Designing an antibody Fv against a transposase helix-turn-helix domain

The target was an IS30-like HTH domain-containing transposase protein from candidate division MSBL1, possibly one domain of it: MNTSMKPSEVNHIKTSLQRCSAQGLADELGRAKETIDRKIREIQANQRIENISQYASEKKSREKRKLKRMKYKVKRKVKGGM

The starting antibody Fv was: VH: EVQLQESGPSLVKPSQTLSLTCSVTGDSITSGFWSWIRKFPGNKLEYMGYIYLNGKTDYHPSLKSRISITRDTSKNQYYLQLNSVTTEDTATYYCASIELGVWGAGTTVTVSS VL: DIVLTQSPATLSVTPGDSVSLSCRASQSVRNNLHWYQQKSHESPRLLIKYASTLDSGIPSRFSGSGSGTDFTLSINSVETEDFGMYFCQQNYGLMVTFGGGTKLEIK

The predicted pose of the binder on its target:
Amino acid sequence: MNTSMKPSEVNHIKTSLQRCSAQGLADELGRAKETIDRKIREIQANQRIENISQYASEKKSREKRKLKRMKYKVKRKVKGGM
Amino acid sequence: EVQLQESGPSLVKPSQTLSLTCSVTGDSITSGFWSWIRKFPGNKLEYMGYIYLNGKTDYHPSLKSRISITRDTSKNQYYLQLNSVTTEDTATYYCASIELGVWGAGTTVTVSS
Amino acid sequence: DIVLTQSPATLSVTPGDSVSLSCRASQSVRNNLHWYQQKSHESPRLLIKYASTLDSGIPSRFSGSGSGTDFTLSINSVETEDFGMYFCQQNYGLMVTFGGGTKLEIK
């Protein structure tokens, strides 16, 4: 049975997981490695969801700018050919 | 400790459907991402897709027309179906949690007449 | 698609040598680049996460560096158990991708 983590411990893991091993975090927080591993997986899964959303949003923005440039080029060609 | 184990046929005929099972122990598949990955002859790895929260999936674009990943949370298992296989689908298939860095042992599937 | 290009394809070394393996991404993956080892008849083993952080239980002779598009895995004083395949993997884009691998083999 794992004891519920404090918000400060969760925040410490969130800000440190990219530069600390699971064992290092377990030692630092005085928690079982299994508890740290599970929390890290939850945090990383949430980050992956955010990354997927950001990637999709950035891709849509690039496609919108590309379409706008193509419309501008067509507009200039029509105007110039008059 | 999280463990994943693949099971299914080792030989499938061309045009048939490849069906594999991943059995997960040590964690619930109702949270996190659960993936299928394959390794071709010549050691090239391909990420095939995943299933996560509430059964949502996404697939590699090259496979979208013929892949399906599903799950049964009561058995703590998730599944791969790959339709219309060819000899180019011959590979070792892995289930994995990328976030944990934990993979199953892999199962080699040969597609041959 | 984020393409990961690993070089060299093969490194032939003697135990005790120090080596570096390269992984280059077709676009920035920031630090979301990870390294795996795979020995014959085994599943992949996570070595390095987030470019430079050793996974639990990984020997300190392994180290990683880089960010953005250029990444390096270094092995200081290769041991006999280190021979096998090494893959980089990114998890920044819409889909996970892997590099083509580097085979570390005994000279």

The site was mostly helical, spanning Leu17 to Ser21 and a stretch from Lys33 to Arg62. Target residues appear without a prefix, while H: and L: mark the antibody's heavy and light chains, each numbered sequentially. All structures and binding outcomes here were computed, and none was measured in an assay. Each design was built on, and compared with, the best so far, called the template.

The first design, L:Y92H + L:L94F, altered CDR-L3, where L:Tyr92 grazed Asn51 and L:Leu94 packed against Ile52 and Tyr55. The modelled interaction became much weaker. No reliable binding arrangement emerged, so neither replacement could be singled out.

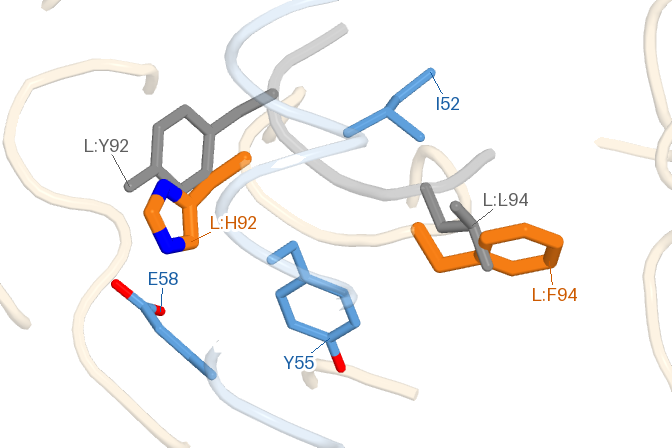
L:Y92H and L:L94F near Ile52, Tyr55 and Glu58, with old side chains gray, new ones orange and target residues blue. Only one of the repeated predictions is pictured each time, with dashes for its possible hydrogen bonds; some don't hold up in repeat predictions, and the text doesn't count them.

In H:S31L + H:E99K + L:Y50S + L:S56T, the outgoing H:Ser31 had hydrogen-bonded to Arg41, and H:Glu99 had packed on Gln44 and formed a salt bridge with Arg48. L:Tyr50 had rested on Leu17 and Gln18, while L:Ser56 had brushed Ser21 to Gln23 and Lys33. The modelled interface deteriorated sharply, and the complex could not be placed with confidence. Putting a positive lysine beside Arg48 was a plausible cause.

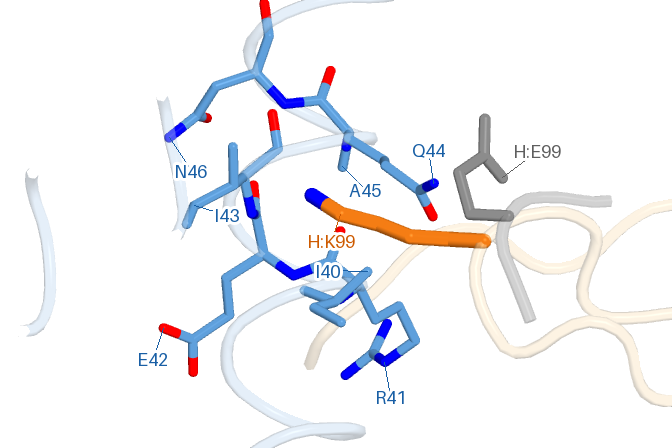
H:E99K, overlaid on the template's pose, near target residues Ile40 to Asn46.

H:S31F + L:V96L replaced the same serine at Arg41, along with a valine that only just reached Arg48. This pair was expected to reduce affinity greatly and gave no dependable pose. Phenylalanine may have been too bulky beside the helix.

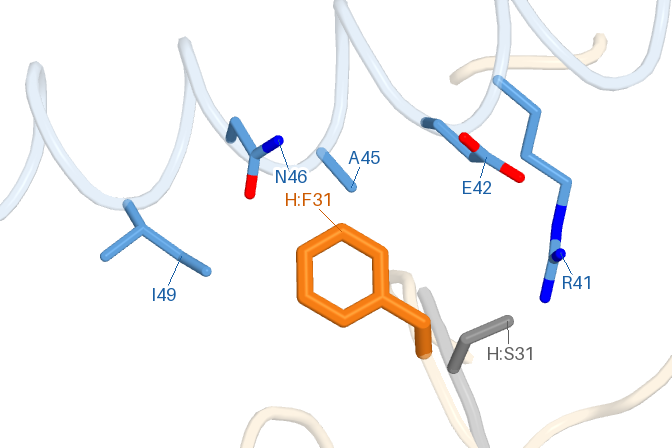
H:S31F beside Arg41, Glu42, Ala45, Asn46 and Ile49.

Next came H:D27N + H:I98L. H:Asp27 had formed a salt bridge with Arg41, and H:Ile98 had lightly touched Arg48. The modelled interaction grew far weaker, with no credible pose. Asparagine resembles aspartate in shape but is neutral, suggesting that the charge mattered.

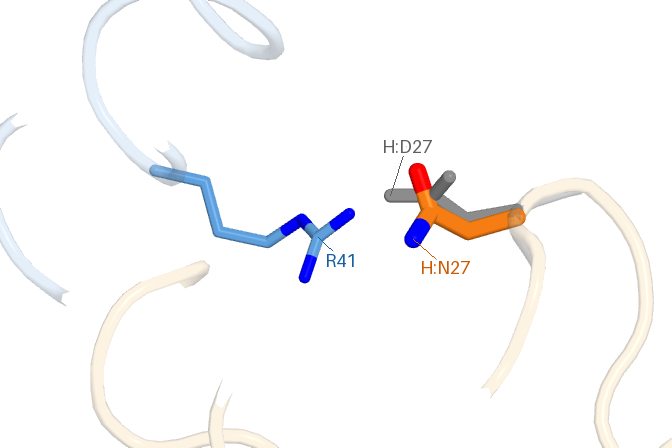
H:D27N near Arg41, superimposed on the template's pose.

H:D27Y + L:Y50F exchanged that aspartate again, together with the tyrosine lying on Leu17 and Gln18. The modelled interface deteriorated severely. There was no trustworthy structure to inspect, but losing the negative charge at Arg41 was a common thread with the preceding design.

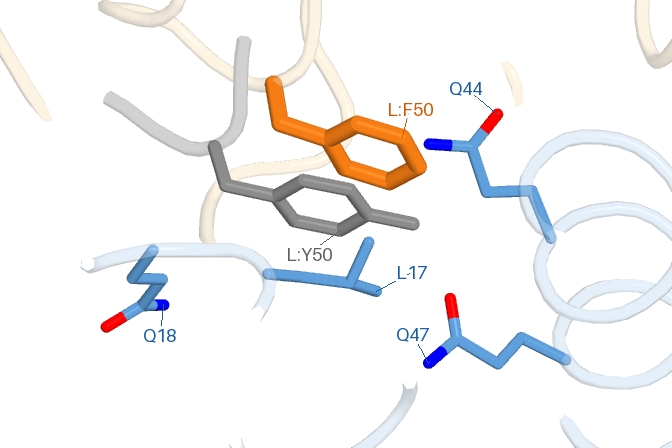
L:Y50F among Leu17, Gln18, Gln44 and Gln47.

H:Y50D + H:Y52F + L:Y50A + L:Y92S replaced four tyrosines. H:Tyr50 had skimmed Arg48 and Ile52, H:Tyr52 had packed on Ile49, L:Tyr50 had covered Leu17 and Gln18, and L:Tyr92 had grazed Asn51. A large loss of affinity was predicted, and the binding geometry was unresolved. Removing so much aromatic surface at once may have left too little to pack against the helices.

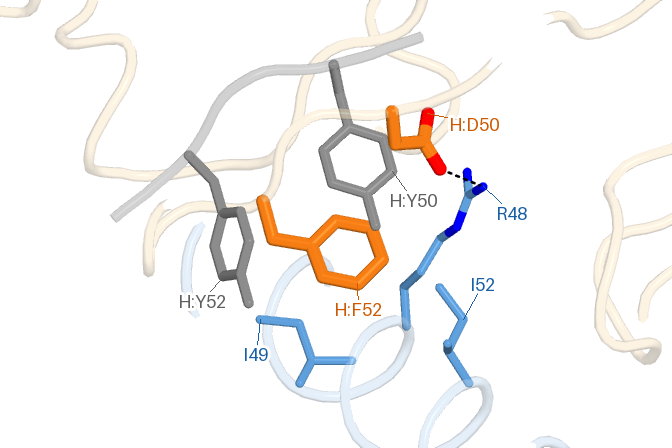
H:Y50D and H:Y52F near Arg48, Ile49 and Ile52.

H:S31P + L:Y92W revisited the serine bonded to Arg41 and the tyrosine at the edge of Asn51. The modelled interaction got stronger, and this design became the template. H:Pro31 kept a backbone hydrogen bond to Arg41, while L:Trp92 packed on Asn51 and Gln54. H:Asp27 gained a salt bridge with Arg38, H:Ser28 a backbone hydrogen bond to Arg41, and H:Trp34 packing on Arg41, although L:Leu94 lost Ile52. Proline may have settled CDR-H1 against the arginines while the broader tryptophan ring reached more of the helix, but their contributions could not be separated.

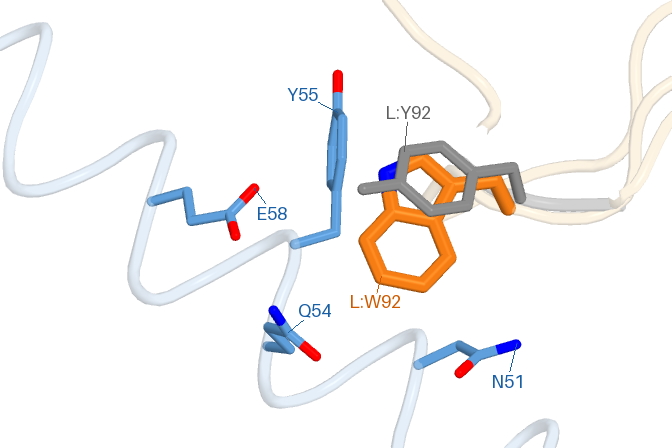
L:Y92W alongside Asn51, Gln54, Tyr55 and Glu58.

L:R30M + L:N91V put hydrophobic side chains in place of L:Arg30, which was salt-bridged to Glu58, and L:Asn91, which was hydrogen-bonded to Arg48. The modelled interface deteriorated greatly, leaving no convincing pose. Neither new side chain could reproduce those polar bonds, a likely explanation.

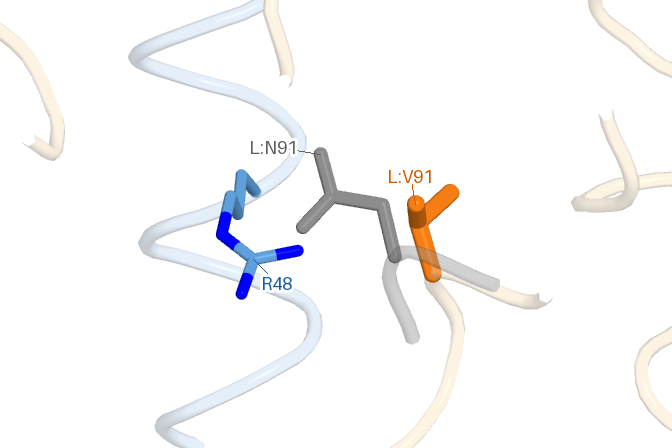
L:N91V beside Arg48.

H:F33Y + H:Y50K + L:R30S + L:N91R changed the same partners of Glu58 and Arg48, plus H:Phe33, which packed on Ala45, Arg48 and Ile49, and H:Tyr50, which brushed Arg48 and Ile52. The set was expected to reduce affinity substantially. Its placement was uncertain, but new positive charges around Arg48 could have been repelled.

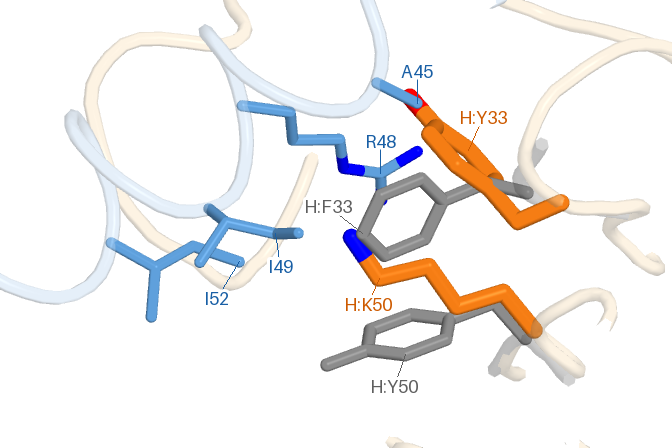
H:F33Y and H:Y50K, laid over the template's pose, with Ala45, Arg48, Ile49 and Ile52.

With H:Y50F + L:N91D, the residues replaced were again the tyrosine near Arg48 and Ile52 and the asparagine bonded to Arg48. The modelled interaction got weaker. H:Phe50 kept the same faint contacts, but L:Asp91 lost the bond and merely grazed Asn51. H:Leu53 gained packing on Ile49, and L:Leu94 shifted from Tyr55 to Ile52. An acid might seem ideal for arginine, yet H:Glu99 already supplied one, perhaps making a neutral partner more suitable here.

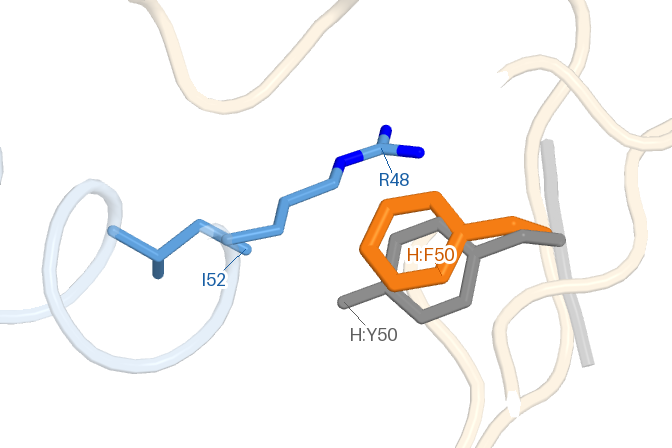
H:Y50F next to Arg48 and Ile52.

H:Y52I + L:L94N replaced a tyrosine packed on Ile49 and a leucine packed on Tyr55. The modelled interface improved, and both replacements entered the template. H:Ile52 touched Ile49 only lightly, while L:Asn94 still lay against Tyr55. These contacts did not explain the gain.

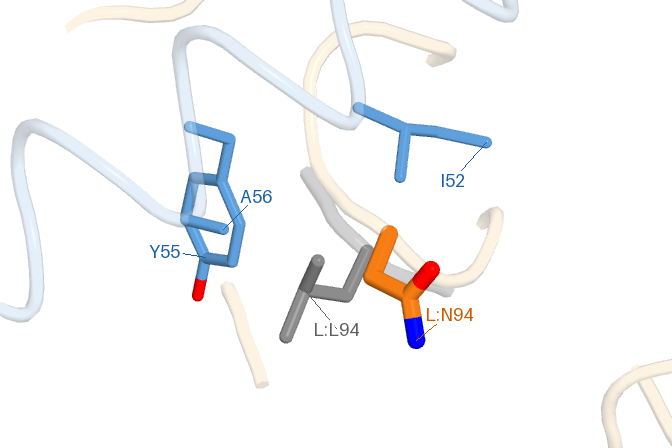
L:L94N with Ile52, Tyr55 and Ala56.

In L:T53S + L:G93Y, the threonine had hydrogen-bonded to the Gln18 backbone and packed on Arg19, and the glycine had skirted Ile52 and Tyr55. The pair was expected to reduce affinity. L:Ser53 kept the bond but lost the packing. L:Tyr93 packed on Tyr55, while L:Ile2 lost that ring and L:Gln27 lost its hydrogen bond to Arg62, so the added bulk may have displaced useful neighbours.

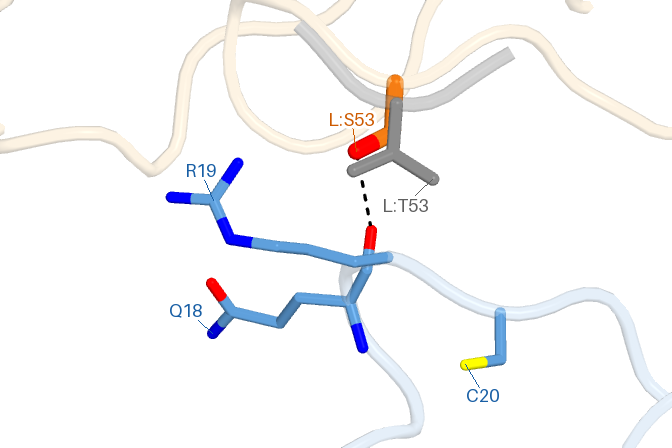
L:T53S near Gln18, Arg19 and Cys20.

H:F33L + H:S35A + H:E99M + L:Y50R reached into the centre of the site. H:Phe33 had covered Ala45, Arg48, Ile49 and Ile52, H:Ser35 had grazed Arg48, and H:Glu99 had engaged Gln44 and Arg48. L:Tyr50 had packed on Leu17 and Gln18 and hydrogen-bonded to Gln44. The modelled interaction became far weaker. H:Leu33 lost both isoleucines, H:Ala35 made no stable contact, H:Met99 kept only packing on Gln44, and L:Arg50 scarcely reached Gln18. Arg48 lost its salt bridge and its previous hydrogen bonds from H:Tyr47 and L:Asn91. New backbone bonds involving L:Asn91 and L:Gly93 apparently could not compensate.

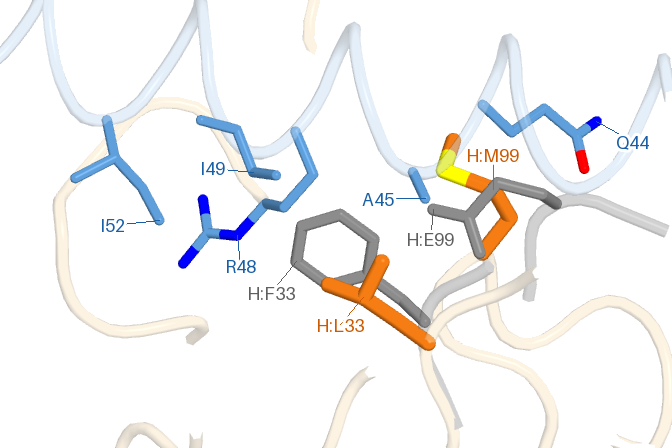
H:F33L and H:E99M against Gln44, Ala45, Arg48, Ile49 and Ile52.

H:L100G + L:Q27Y + L:Y50F + L:T53Y spanned the site. H:Leu100 had packed on Arg41, L:Gln27 had bonded to Arg62, L:Tyr50 had contacted Leu17, Gln18 and Gln44, and L:Thr53 had held Gln18 and Arg19. The combination was expected to enhance affinity and became the template. L:Tyr27 packed on Tyr55 and Arg62 and hydrogen-bonded to Glu58 and Arg62, using both its ring and its polarity. L:Phe50 packed on Gln18, and L:Tyr53 on Gln18 and Arg19. H:Gly100 only brushed Gln44, but may have freed the loop, since H:Glu99 gained a backbone bond to Gln44. No replacement could claim sole credit. That L:Y50F was tolerated here cast further suspicion on H:D27Y in their earlier pairing.

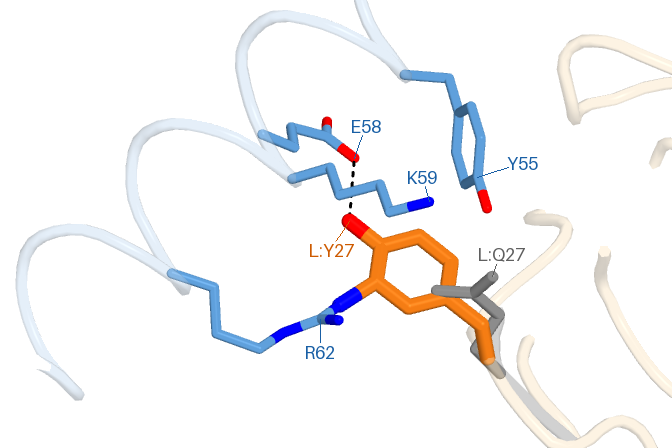
L:Q27Y among Tyr55, Glu58, Lys59 and Arg62.

L:Y53S + L:N91Y replaced the ring on Gln18 and Arg19 and the asparagine that bonded to and packed on Arg48. The modelled interface deteriorated markedly. L:Ser53 traded packing for a hydrogen bond to the Gln18 backbone, and L:Tyr91 packed on Arg48 but bonded to it only through a backbone contact. The backbone bonds of H:Ser28 to Arg41 and H:Glu99 to Gln44 disappeared, suggesting a disturbance across the interface.

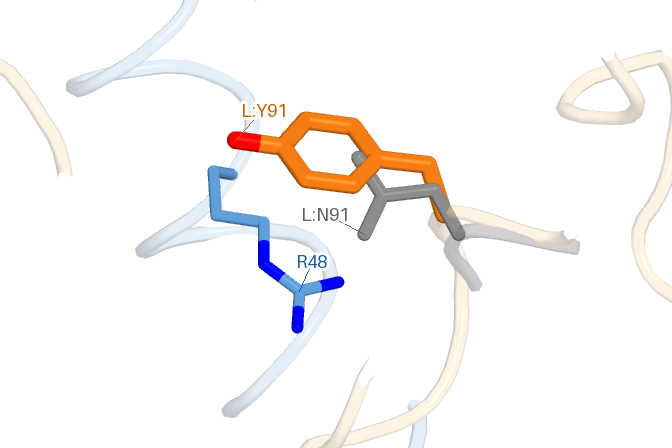
L:N91Y next to Arg48.

The best design therefore carried H:S31P + H:Y52I + H:L100G + L:Q27Y + L:Y50F + L:T53Y + L:Y92W + L:L94N. Its modelled interaction was much stronger than at the start, although the predicted interface was only moderately certain.

Its sequence was: VH: EVQLQESGPSLVKPSQTLSLTCSVTGDSITPGFWSWIRKFPGNKLEYMGYIILNGKTDYHPSLKSRISITRDTSKNQYYLQLNSVTTEDTATYYCASIEGGVWGAGTTVTVSS VL: DIVLTQSPATLSVTPGDSVSLSCRASYSVRNNLHWYQQKSHESPRLLIKFASYLDSGIPSRFSGSGSGTDFTLSINSVETEDFGMYFCQQNWGNMVTFGGGTKLEIK

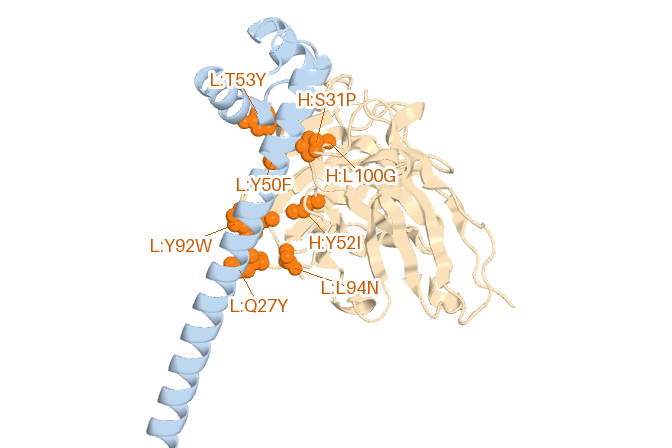
The final complex, with the target pale blue, the binder pale orange and side chains differing from the start as orange spheres.

The predictions favored a binder organized around the target's arginines. Arg48 was best served by an acid at H:99, neutral hydrogen-bonding partners at H:Tyr47 and L:Asn91, and the ring of H:Phe33, which also covered Ala45, Ile49 and Ile52. Arg38 and Arg41 suited an acid at H:27, supported by H:Ser28, H:Trp34 and a compact proline at H:31. Toward the edges, the models favored L:Arg30 opposite Glu58 and aromatic side chains at L:27, L:50, L:53 and L:92. Although no replacement was tested alone, the predictions argued against removing either acid, adding positive charge near Arg48, replacing L:Asn91, shrinking L:53 to serine, or putting bulky side chains at H:31 or L:93.